This site asks an antibody to satisfy two kinds of chemistry at once. Its strands and loops expose aromatic rings, which favor burial, right beside carboxylates and backbone groups that need polar partners once water is displaced. The target is immunity protein 8 of a polymorphic toxin system from Burkholderiaceae, possibly just one domain of it.

Target sequence: MMKAVLKSVDTGSSVAFEAYWPEDQECFGVWLTVLIGPDDSEGGHYYQILVCTPEWIKKEYLHMGAAWGRHMLIVSSFDSDRIKSEINQYLEGCTGKDFGEIAQKVARIGAWEFEDYQS

Starting antibody Fv: VH: DVQLQESGPGLVKPSQSLSLTCSVTGYSIRGGYRWNWIRQFPGNKLEWMGYITYDGNTVYNPSLKNRVSITRDTSKNQFFLKLNSVTAEDTARYYCTRGFMTLPYWGQGTLVTVSA VL: DIVMTQSQKFMSTSVGDRVSITCKASQNIGAQLAWYQQKPGQSPKLLIYSASDRITGVPDRFTGSGSGTDFTLTINNMKSEDLADYFCQQAPTRPYTFGAGTKLELK

Computed backbone of the complex, before any changes:
């Protein structure tokens, strides 16, 4: 069985994820770009995961009344080690015969880079 | 459908600033992704100039040596390129694009000529 | 900066041919390479991401291969609409960098 692993986390800024801090650790929403691929190859797909707090969701995400909660990792406060740990914990259950099967499971927590692409 | 369209003056004099607008429809520039400027020189060479993120952070190509500024107006769903102190070497077709690591959405591009 | 080298600026080909375009990275980029097609008067169009994955709408006659530093875009059964410039781009490192392009021409 093939297994998914987290290969990188990118904030989109010039700051490495390990040095990244939001201004308010208890009120933030940040889309992280993650590379997730097979444990036995260099390949993979990029996904976005919205890491956010309940306070941010109320203040910034729901001010229009309602919103779909897709691709979210909801945390009480910012902790880069905890965020990676939560992603890795989900990936432990992402196994399959090929990476296509695994990618469907990963897409439940992350927005695939091309999910809205129309040719 | 997501669409990007560049606009701005096609002719700029040396030492002045080049200013371009990218108008985006079909997706909010606050909704995600990175909003890039790419230019293509005569002879086809492509150069990534930088991007502004969905939340307003900027990352620039160091080769532009602080001449570049990317800003946005989220209420109009637009982002902007400003390039200072231009020379003839800045003559190129300028594109705006959307993506993270790869660039699936491109505008049509706008030609900017820097000439006396 | 990671330098992307496409050693062939021009390639002469015929309809029906198999064509291979190469791209070399100055350092290991894993499989994180994209290929773009640009036809005259058009913007670049993404064909391949992650070295070998076709984006939706790209015909299966286009195949990408390679990892590390050496990459190839192959067009099987070349068609006249495939006459274009082709560019590679590395994704993992800012600044993002492109190869200088390879132009396919008819013999």
């Amino acid at each position: 069985m093939m297994k998914a692993v987290l290969k990188s986390v990118d904030t989109g800024s010039s700051v490495a994820f390990e040095a990244y801090w939001p201004e308010d650790q208890e009120c933030f929403g940040v889309w992280l770009t993650v590379l997730i691929g097979p444990d036995d190859s260099e390949g993979g797909h990029y996904y976005q995961i919205l890491v956010c707090t309940p306070e941010w969701i109320k203040k910034e995400y729901l001010h229009m009344g309602a919103a779909w909660g897709r691709h979210m990792l909801i945390v009480s406060s910012f902790d880069s080690d905890r965020i990676k740990s939560e992603i890795n914990q989900y990936l432990e259950g992402c196994t399959g015969k090929d990476f296509g099967e695994i990618a469907q499971k990963v897409a439940r927590i992350g927005a695939w880079e091309f999910e809205d692409y129309q040719s | 459908d997501v669409q990007l369209q560049e606009s701005g003056p096609g002719l700029v004099k040396p030492s002045q600033s080049l200013s371009l607008t990218c108008s985006v429809t079909g997706y909010s520039i606050r909704g995600g992704y990175r909003w890039n400027w790419i230019r293509q020189f005569p002879g086809n060479k492509l150069e990534w100039m930088g991007y502004i993120t969905y939340d307003g952070n900027t990352v620039y190509n160091p080769s532009l040596k602080n001449r570049v500024s990317i800003t946005r107006d989220t209420s109009k769903n637009q982002f902007f390129l400003k390039l200072n102190s231009v020379t003839a070497e800045d003559t190129a077709r300028y594109y705006c694009t959307r993506g993270f690591m790869t660039l699936p959405y491109w505008g049509q591009g706008t030609l900017v000529t820097v000439s006396a | 900066d990671i330098v992307m080298t496409q050693s062939q600026k021009f390639m002469s080909t015929s309809v029906g041919d198999r064509v291979s375009i190469t791209c070399k990275a100055s350092q290991n980029i894993g499989a994180q390479l994209a290929w773009y097609q640009q036809k005259p008067g058009q913007s670049p169009k993404l064909l391949i991401y992650s070295a070998s994955d076709r984006i939706t709408g790209v015909p299966d006659r286009f195949t990408g291969s390679g990892s590390g530093t050496d990459f190839t875009l192959t067009i099987n059964n070349m068609k006249s609409e495939d006459l274009a410039d082709y560019f590679c781009q590395q994704a993992p490192t800012r600044p993002y960098t492109f190869g200088a392009g390879t132009k396919l021409e008819l013999k």

The structures and the effects on binding described here all come from computation, with no experiment behind them. Numbering runs sequentially along each chain. Antibody residues are marked heavy or light, and unmarked residues belong to the target.

The first step, heavy Thr102→Phe + light Ile55→Leu, increases predicted affinity. In CDR-H3, the threonine hydrogen-bonds to Glu113 through both backbone and side chain. Phenylalanine keeps the backbone bond and rests against Tyr46 and Phe114, while neighboring heavy Met101 adds its own backbone bond to Glu113. The leucine in CDR-L2 covers Phe114 and Tyr117 just as isoleucine does. Burying aromatic surface plausibly repays the lost polar contact, though the two swaps cannot be separated. Both enter the running best.

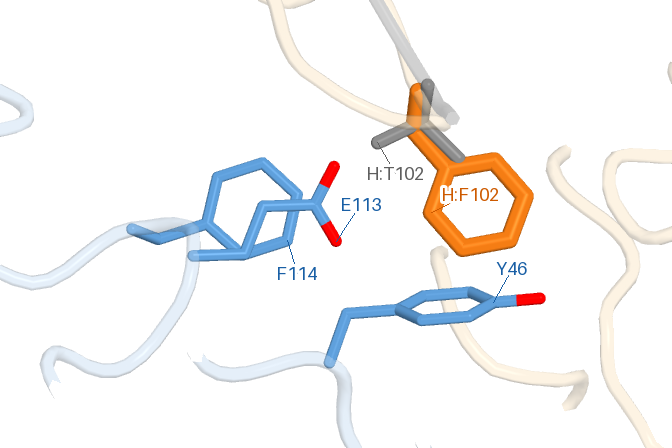
Heavy Thr102→Phe beside Tyr46, Glu113 and Phe114, with the old side chain gray, the new one orange and target residues blue. In every panel, a dashed line is a polar contact in that particular model; only those that persist from model to model count as bonds in the text.

With heavy Tyr27→Leu + heavy Phe100→Met, predicted binding is essentially unchanged. Either residue at heavy 27 only grazes Asp116. In CDR-H3, the flexible methionine keeps phenylalanine's contacts with Gln48 and Glu113 and also reaches Thr33, Tyr46 and Tyr47. The wider reach brings no evident benefit, and neither swap is kept.

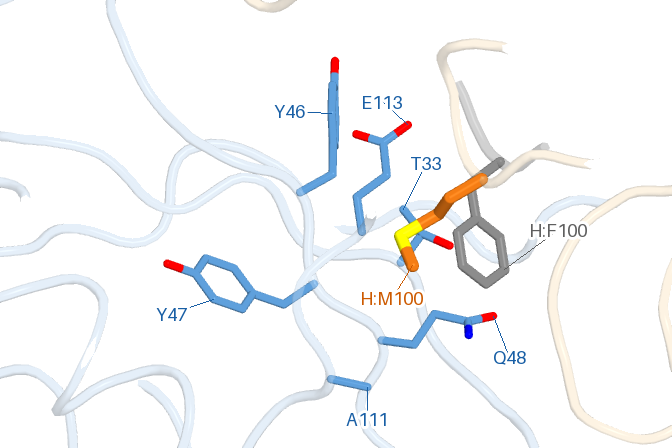
Heavy Phe100→Met among Thr33, Tyr46, Gln48 and Glu113.

Light Ser50→Arg comes out far behind in the prediction. This CDR-L2 serine hydrogen-bonds to the backbone of Gly44, whereas arginine merely brushes His45. The whole pose shifts, breaking the salt bridges from heavy Arg34 to Asp10 and from heavy Arg98 to Asp116. Probably a long, charged side chain cannot fit where a small hydroxyl meets the target's main chain. Serine stays.

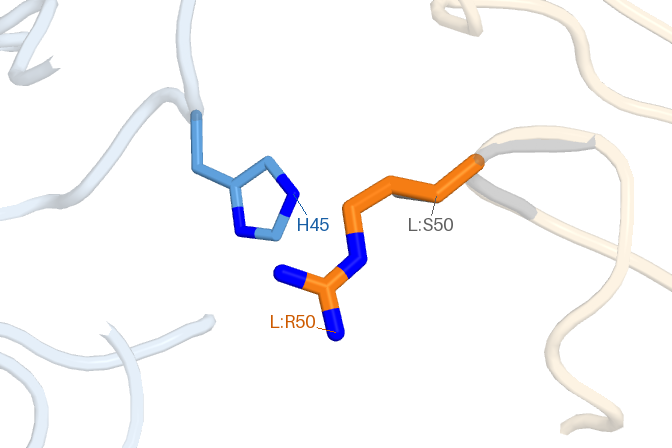
Light Ser50→Arg near His45, with the old binder laid onto the new pose.

For heavy Arg34→Ser + light Leu55→Gly, predicted affinity decreases sharply. The CDR-H1 arginine pairs with Asp10 and hydrogen-bonds to Thr33, and the leucine lies against Phe114 and Tyr117. Neither small replacement holds a steady contact. Two separate patches are left uncovered, and either could account for the loss, so the pair is dropped.

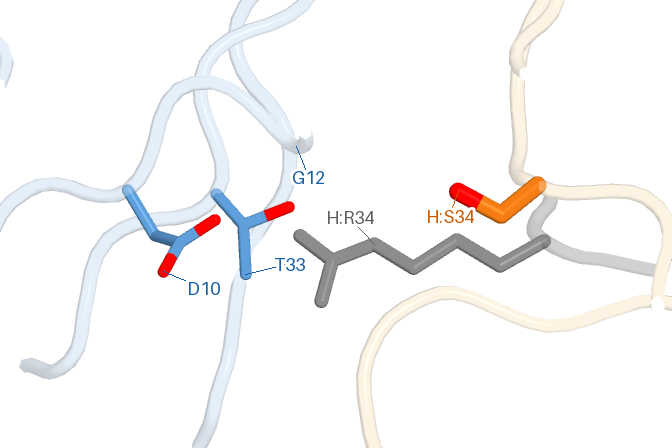
Heavy Arg34→Ser near Asp10, Gly12 and Thr33.

Next comes light Tyr49→Val + light Arg94→Thr, and predicted binding is greatly reduced. The framework tyrosine sits against Trp112 and Phe114, while the CDR-L3 arginine engages Asp10 and the Ser13 backbone. The variant yields no reliable pose, so its contacts cannot be read. Shorter side chains may fail to reach these partners, but that is conjecture. Both original residues remain.

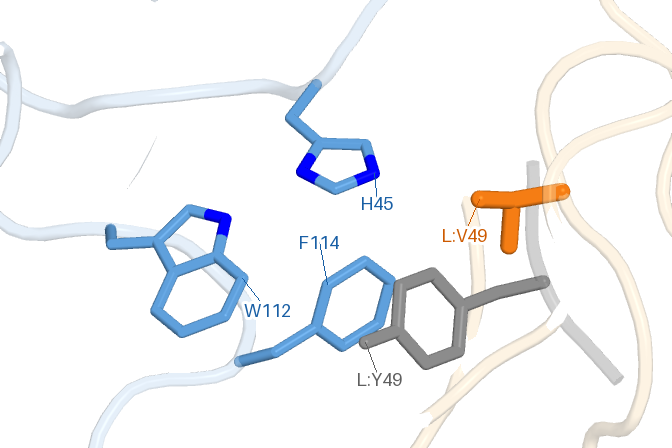
Light Tyr49→Val with His45, Trp112 and Phe114.

Heavy Arg34→Tyr + heavy Pro104→Ala leaves predicted affinity about level. Tyrosine gives up the Asp10 salt bridge, but still hydrogen-bonds to Thr33 and now lies against Gly12. Alanine in CDR-H3 touches Phe114 and Tyr117, as proline does. This suggests that a large neutral residue can stand in for the charge at heavy 34. The running best does not change.

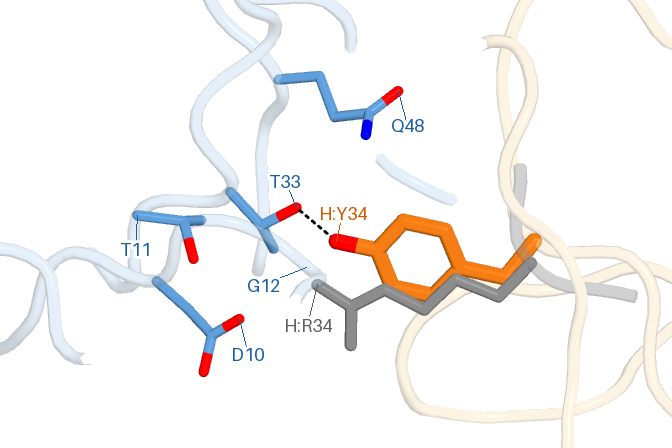
Heavy Arg34→Tyr beside Asp10, Gly12 and Thr33.

With heavy Phe100→Leu, predicted binding is improved. Leucine retains Gln48 and Glu113 and adds Thr33 and Tyr46. Nearby, heavy Tyr33 trades its hydrogen bond to Asp116 for a backbone bond to Gln48. Methionine reaches the same extra residues without a gain, so added contact is an incomplete explanation. A more compact side chain may simply settle better against these strands. Leucine joins the running best.

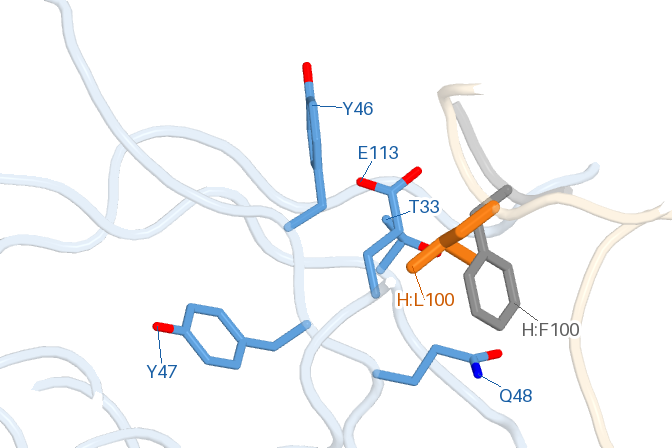
Heavy Phe100→Leu among Thr33, Tyr46, Gln48 and Glu113.

Heavy Tyr51→Arg decreases predicted affinity. Both residues hydrogen-bond from CDR-H2 to the Gly12 backbone, but only tyrosine also lies against that glycine. Lacking a side chain, glycine offers a flat stretch of main chain that probably suits a ring. Arginine forms no compensating salt bridge with Asp10, and tyrosine is retained.

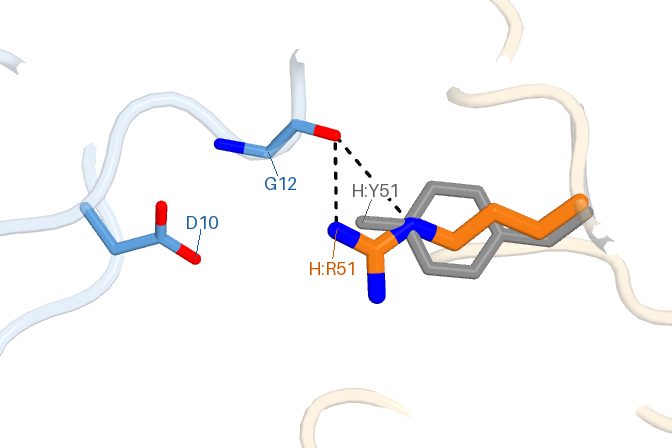
Heavy Tyr51→Arg near Asp10 and Gly12.

The step to heavy Arg34→Trp + heavy Phe102→Ser comes out about even in the prediction. Tryptophan replaces arginine's polar bonds with packing against Gly12 and Thr33, again hinting that bulk can serve here. Serine loses Tyr46 but keeps Phe114 and the backbone bond to Glu113. The ring at heavy 102 may therefore be dispensable, unless a gain from one swap masks a loss from the other. Neither is carried forward.

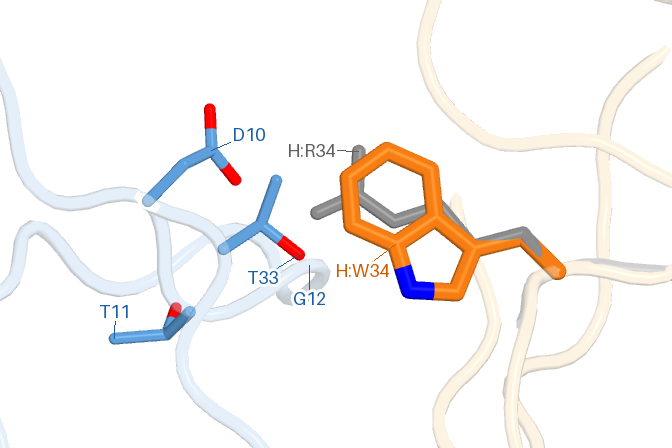
Heavy Arg34→Trp beside Asp10, Gly12 and Thr33.

Heavy Gly32→Arg + light Gln32→Glu comes out ahead in the prediction. The CDR-H1 glycine scarcely meets Trp31 and Gln48. Arginine lies along both, hydrogen-bonds to Gln48 through backbone and side chain, and forms a salt bridge with Glu115, while heavy Tyr33 returns to Asp116. In CDR-L1, glutamate preserves glutamine's packing against Leu35 and Tyr46 and adds a hydrogen bond to the Gly44 backbone. Arginine's long stem and charged tip seem well matched to this aromatic and acidic patch, but the credit belongs to the pair. Both enter the running best.

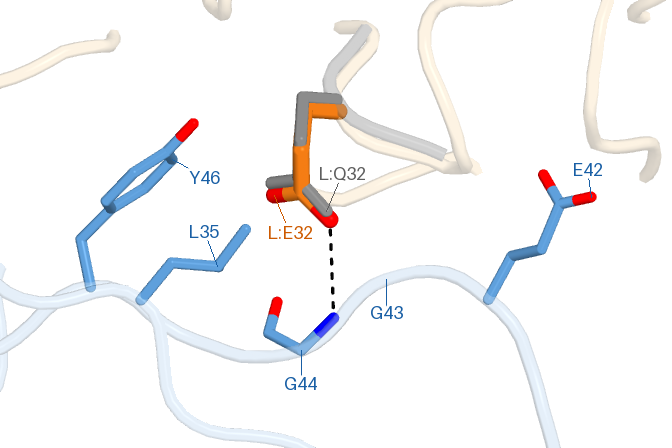
Light Gln32→Glu beside Leu35, Gly44 and Tyr46.

After heavy Leu100→Ala, predicted binding is effectively unchanged. Alanine still touches Gln48 and Glu113, although it loses Thr33, and its CDR-H3 neighbors shed some packing too. That so small a residue suffices suggests that leucine's earlier advantage owes more to removing the ring than to filling space. Leucine stays.

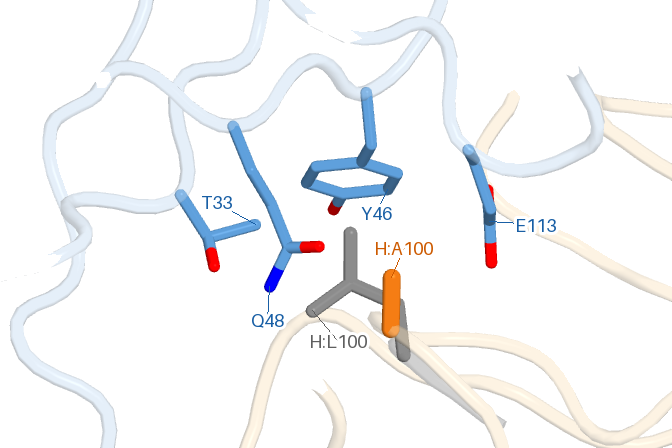
Heavy Leu100→Ala among Thr33, Tyr46, Gln48 and Glu113.

Heavy Asn57→Gln makes no real difference to predicted affinity. Both amides rest against Ser13 from CDR-H2, and the extra methylene finds no new partner. The running best keeps asparagine.

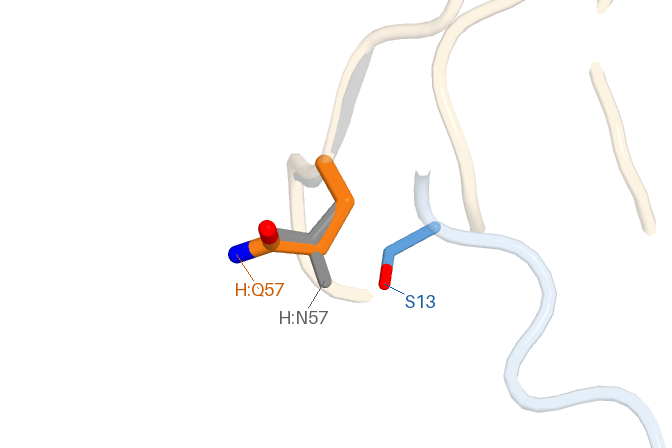
Heavy Asn57→Gln beside Ser13.

For light Asn28→Lys + light Asp53→Gln, the prediction is close to a tie. The CDR-L1 asparagine only skims Glu42, and lysine makes no lasting contact despite its complementary charge. In CDR-L2, glutamine gives up aspartate's hydrogen bond to His45. That bond apparently contributes little, perhaps because water can replace it. Neither swap is adopted.

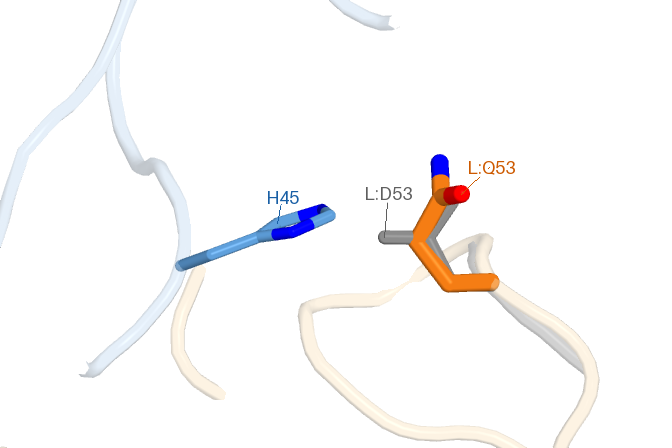
Light Asp53→Gln near His45.

With heavy Gly31→Phe, predicted affinity holds roughly steady. This CDR-H1 position goes from faint contact with Trp31 to a hydrogen bond with it, but the bond uses the antibody's backbone and the new ring finds no stacking partner. Heavy Arg32 meanwhile loses its packing against Gln48, which may offset any gain. Glycine remains.

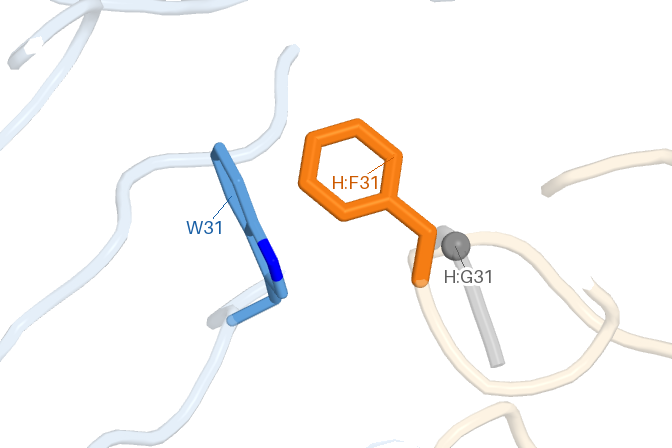
Heavy Gly31→Phe near Trp31.

Light Tyr49→Met leaves predicted binding about where it stands. Methionine covers Trp112 and Phe114 as tyrosine does, so a long hydrophobic side chain seems sufficient. The earlier loss could reflect valine's short reach, the accompanying removal of light Arg94, or both. Tyrosine is kept.

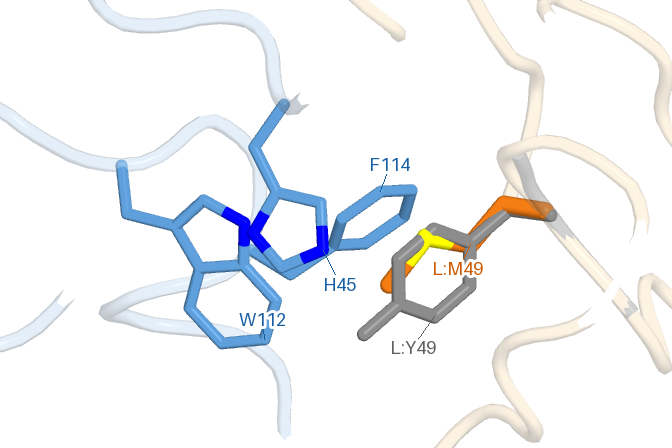
Light Tyr49→Met with His45, Trp112 and Phe114.

The best design overall carries heavy Gly32→Arg + heavy Phe100→Leu + heavy Thr102→Phe + light Gln32→Glu + light Ile55→Leu. It comes out far ahead of the start in the prediction, with a confidently modelled interface.

Final sequence: VH: DVQLQESGPGLVKPSQSLSLTCSVTGYSIRGRYRWNWIRQFPGNKLEWMGYITYDGNTVYNPSLKNRVSITRDTSKNQFFLKLNSVTAEDTARYYCTRGLMFLPYWGQGTLVTVSA VL: DIVMTQSQKFMSTSVGDRVSITCKASQNIGAELAWYQQKPGQSPKLLIYSASDRLTGVPDRFTGSGSGTDFTLTINNMKSEDLADYFCQQAPTRPYTFGAGTKLELK

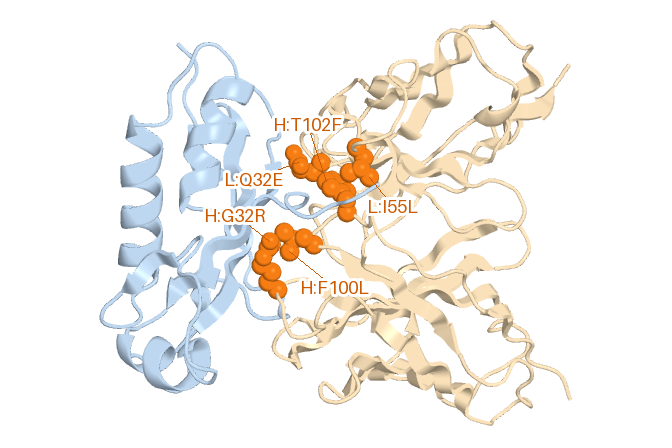
The final complex, with the target pale blue, the binder pale orange and side chains that differ from the start as orange spheres.

For this target, the predictions favor hydrophobic cover over the aromatic residues, combined with well-placed polar contacts. Trp112, Phe114 and Tyr117 are covered by tyrosine or methionine at light 49 and leucine at light 55, with help from CDR-H3. That loop does best with a compact aliphatic residue at heavy 100 and backbone bonds from heavy 101 and 102 to Glu113. Phenylalanine at heavy 102 adds packing against Tyr46, though its own contribution is uncertain.

Among the acidic residues, the favored design pairs heavy Arg32 with Glu115, heavy Arg98 with Asp116, and heavy Arg34 and light Arg94 with Asp10. Heavy 34 appears to need size more than charge. The target's exposed glycines favor tyrosine at heavy 51 against Gly12, and a small serine at light 50 against Gly44, which glutamate at light 32 also reaches.

The predictions argue against arginine at light 50 or heavy 51, and against shrinking heavy 34 together with light 55, or light 49 together with light 94. The swaps tried at heavy 27, 31 and 57 and at light 28 and 53 offer no predicted gain.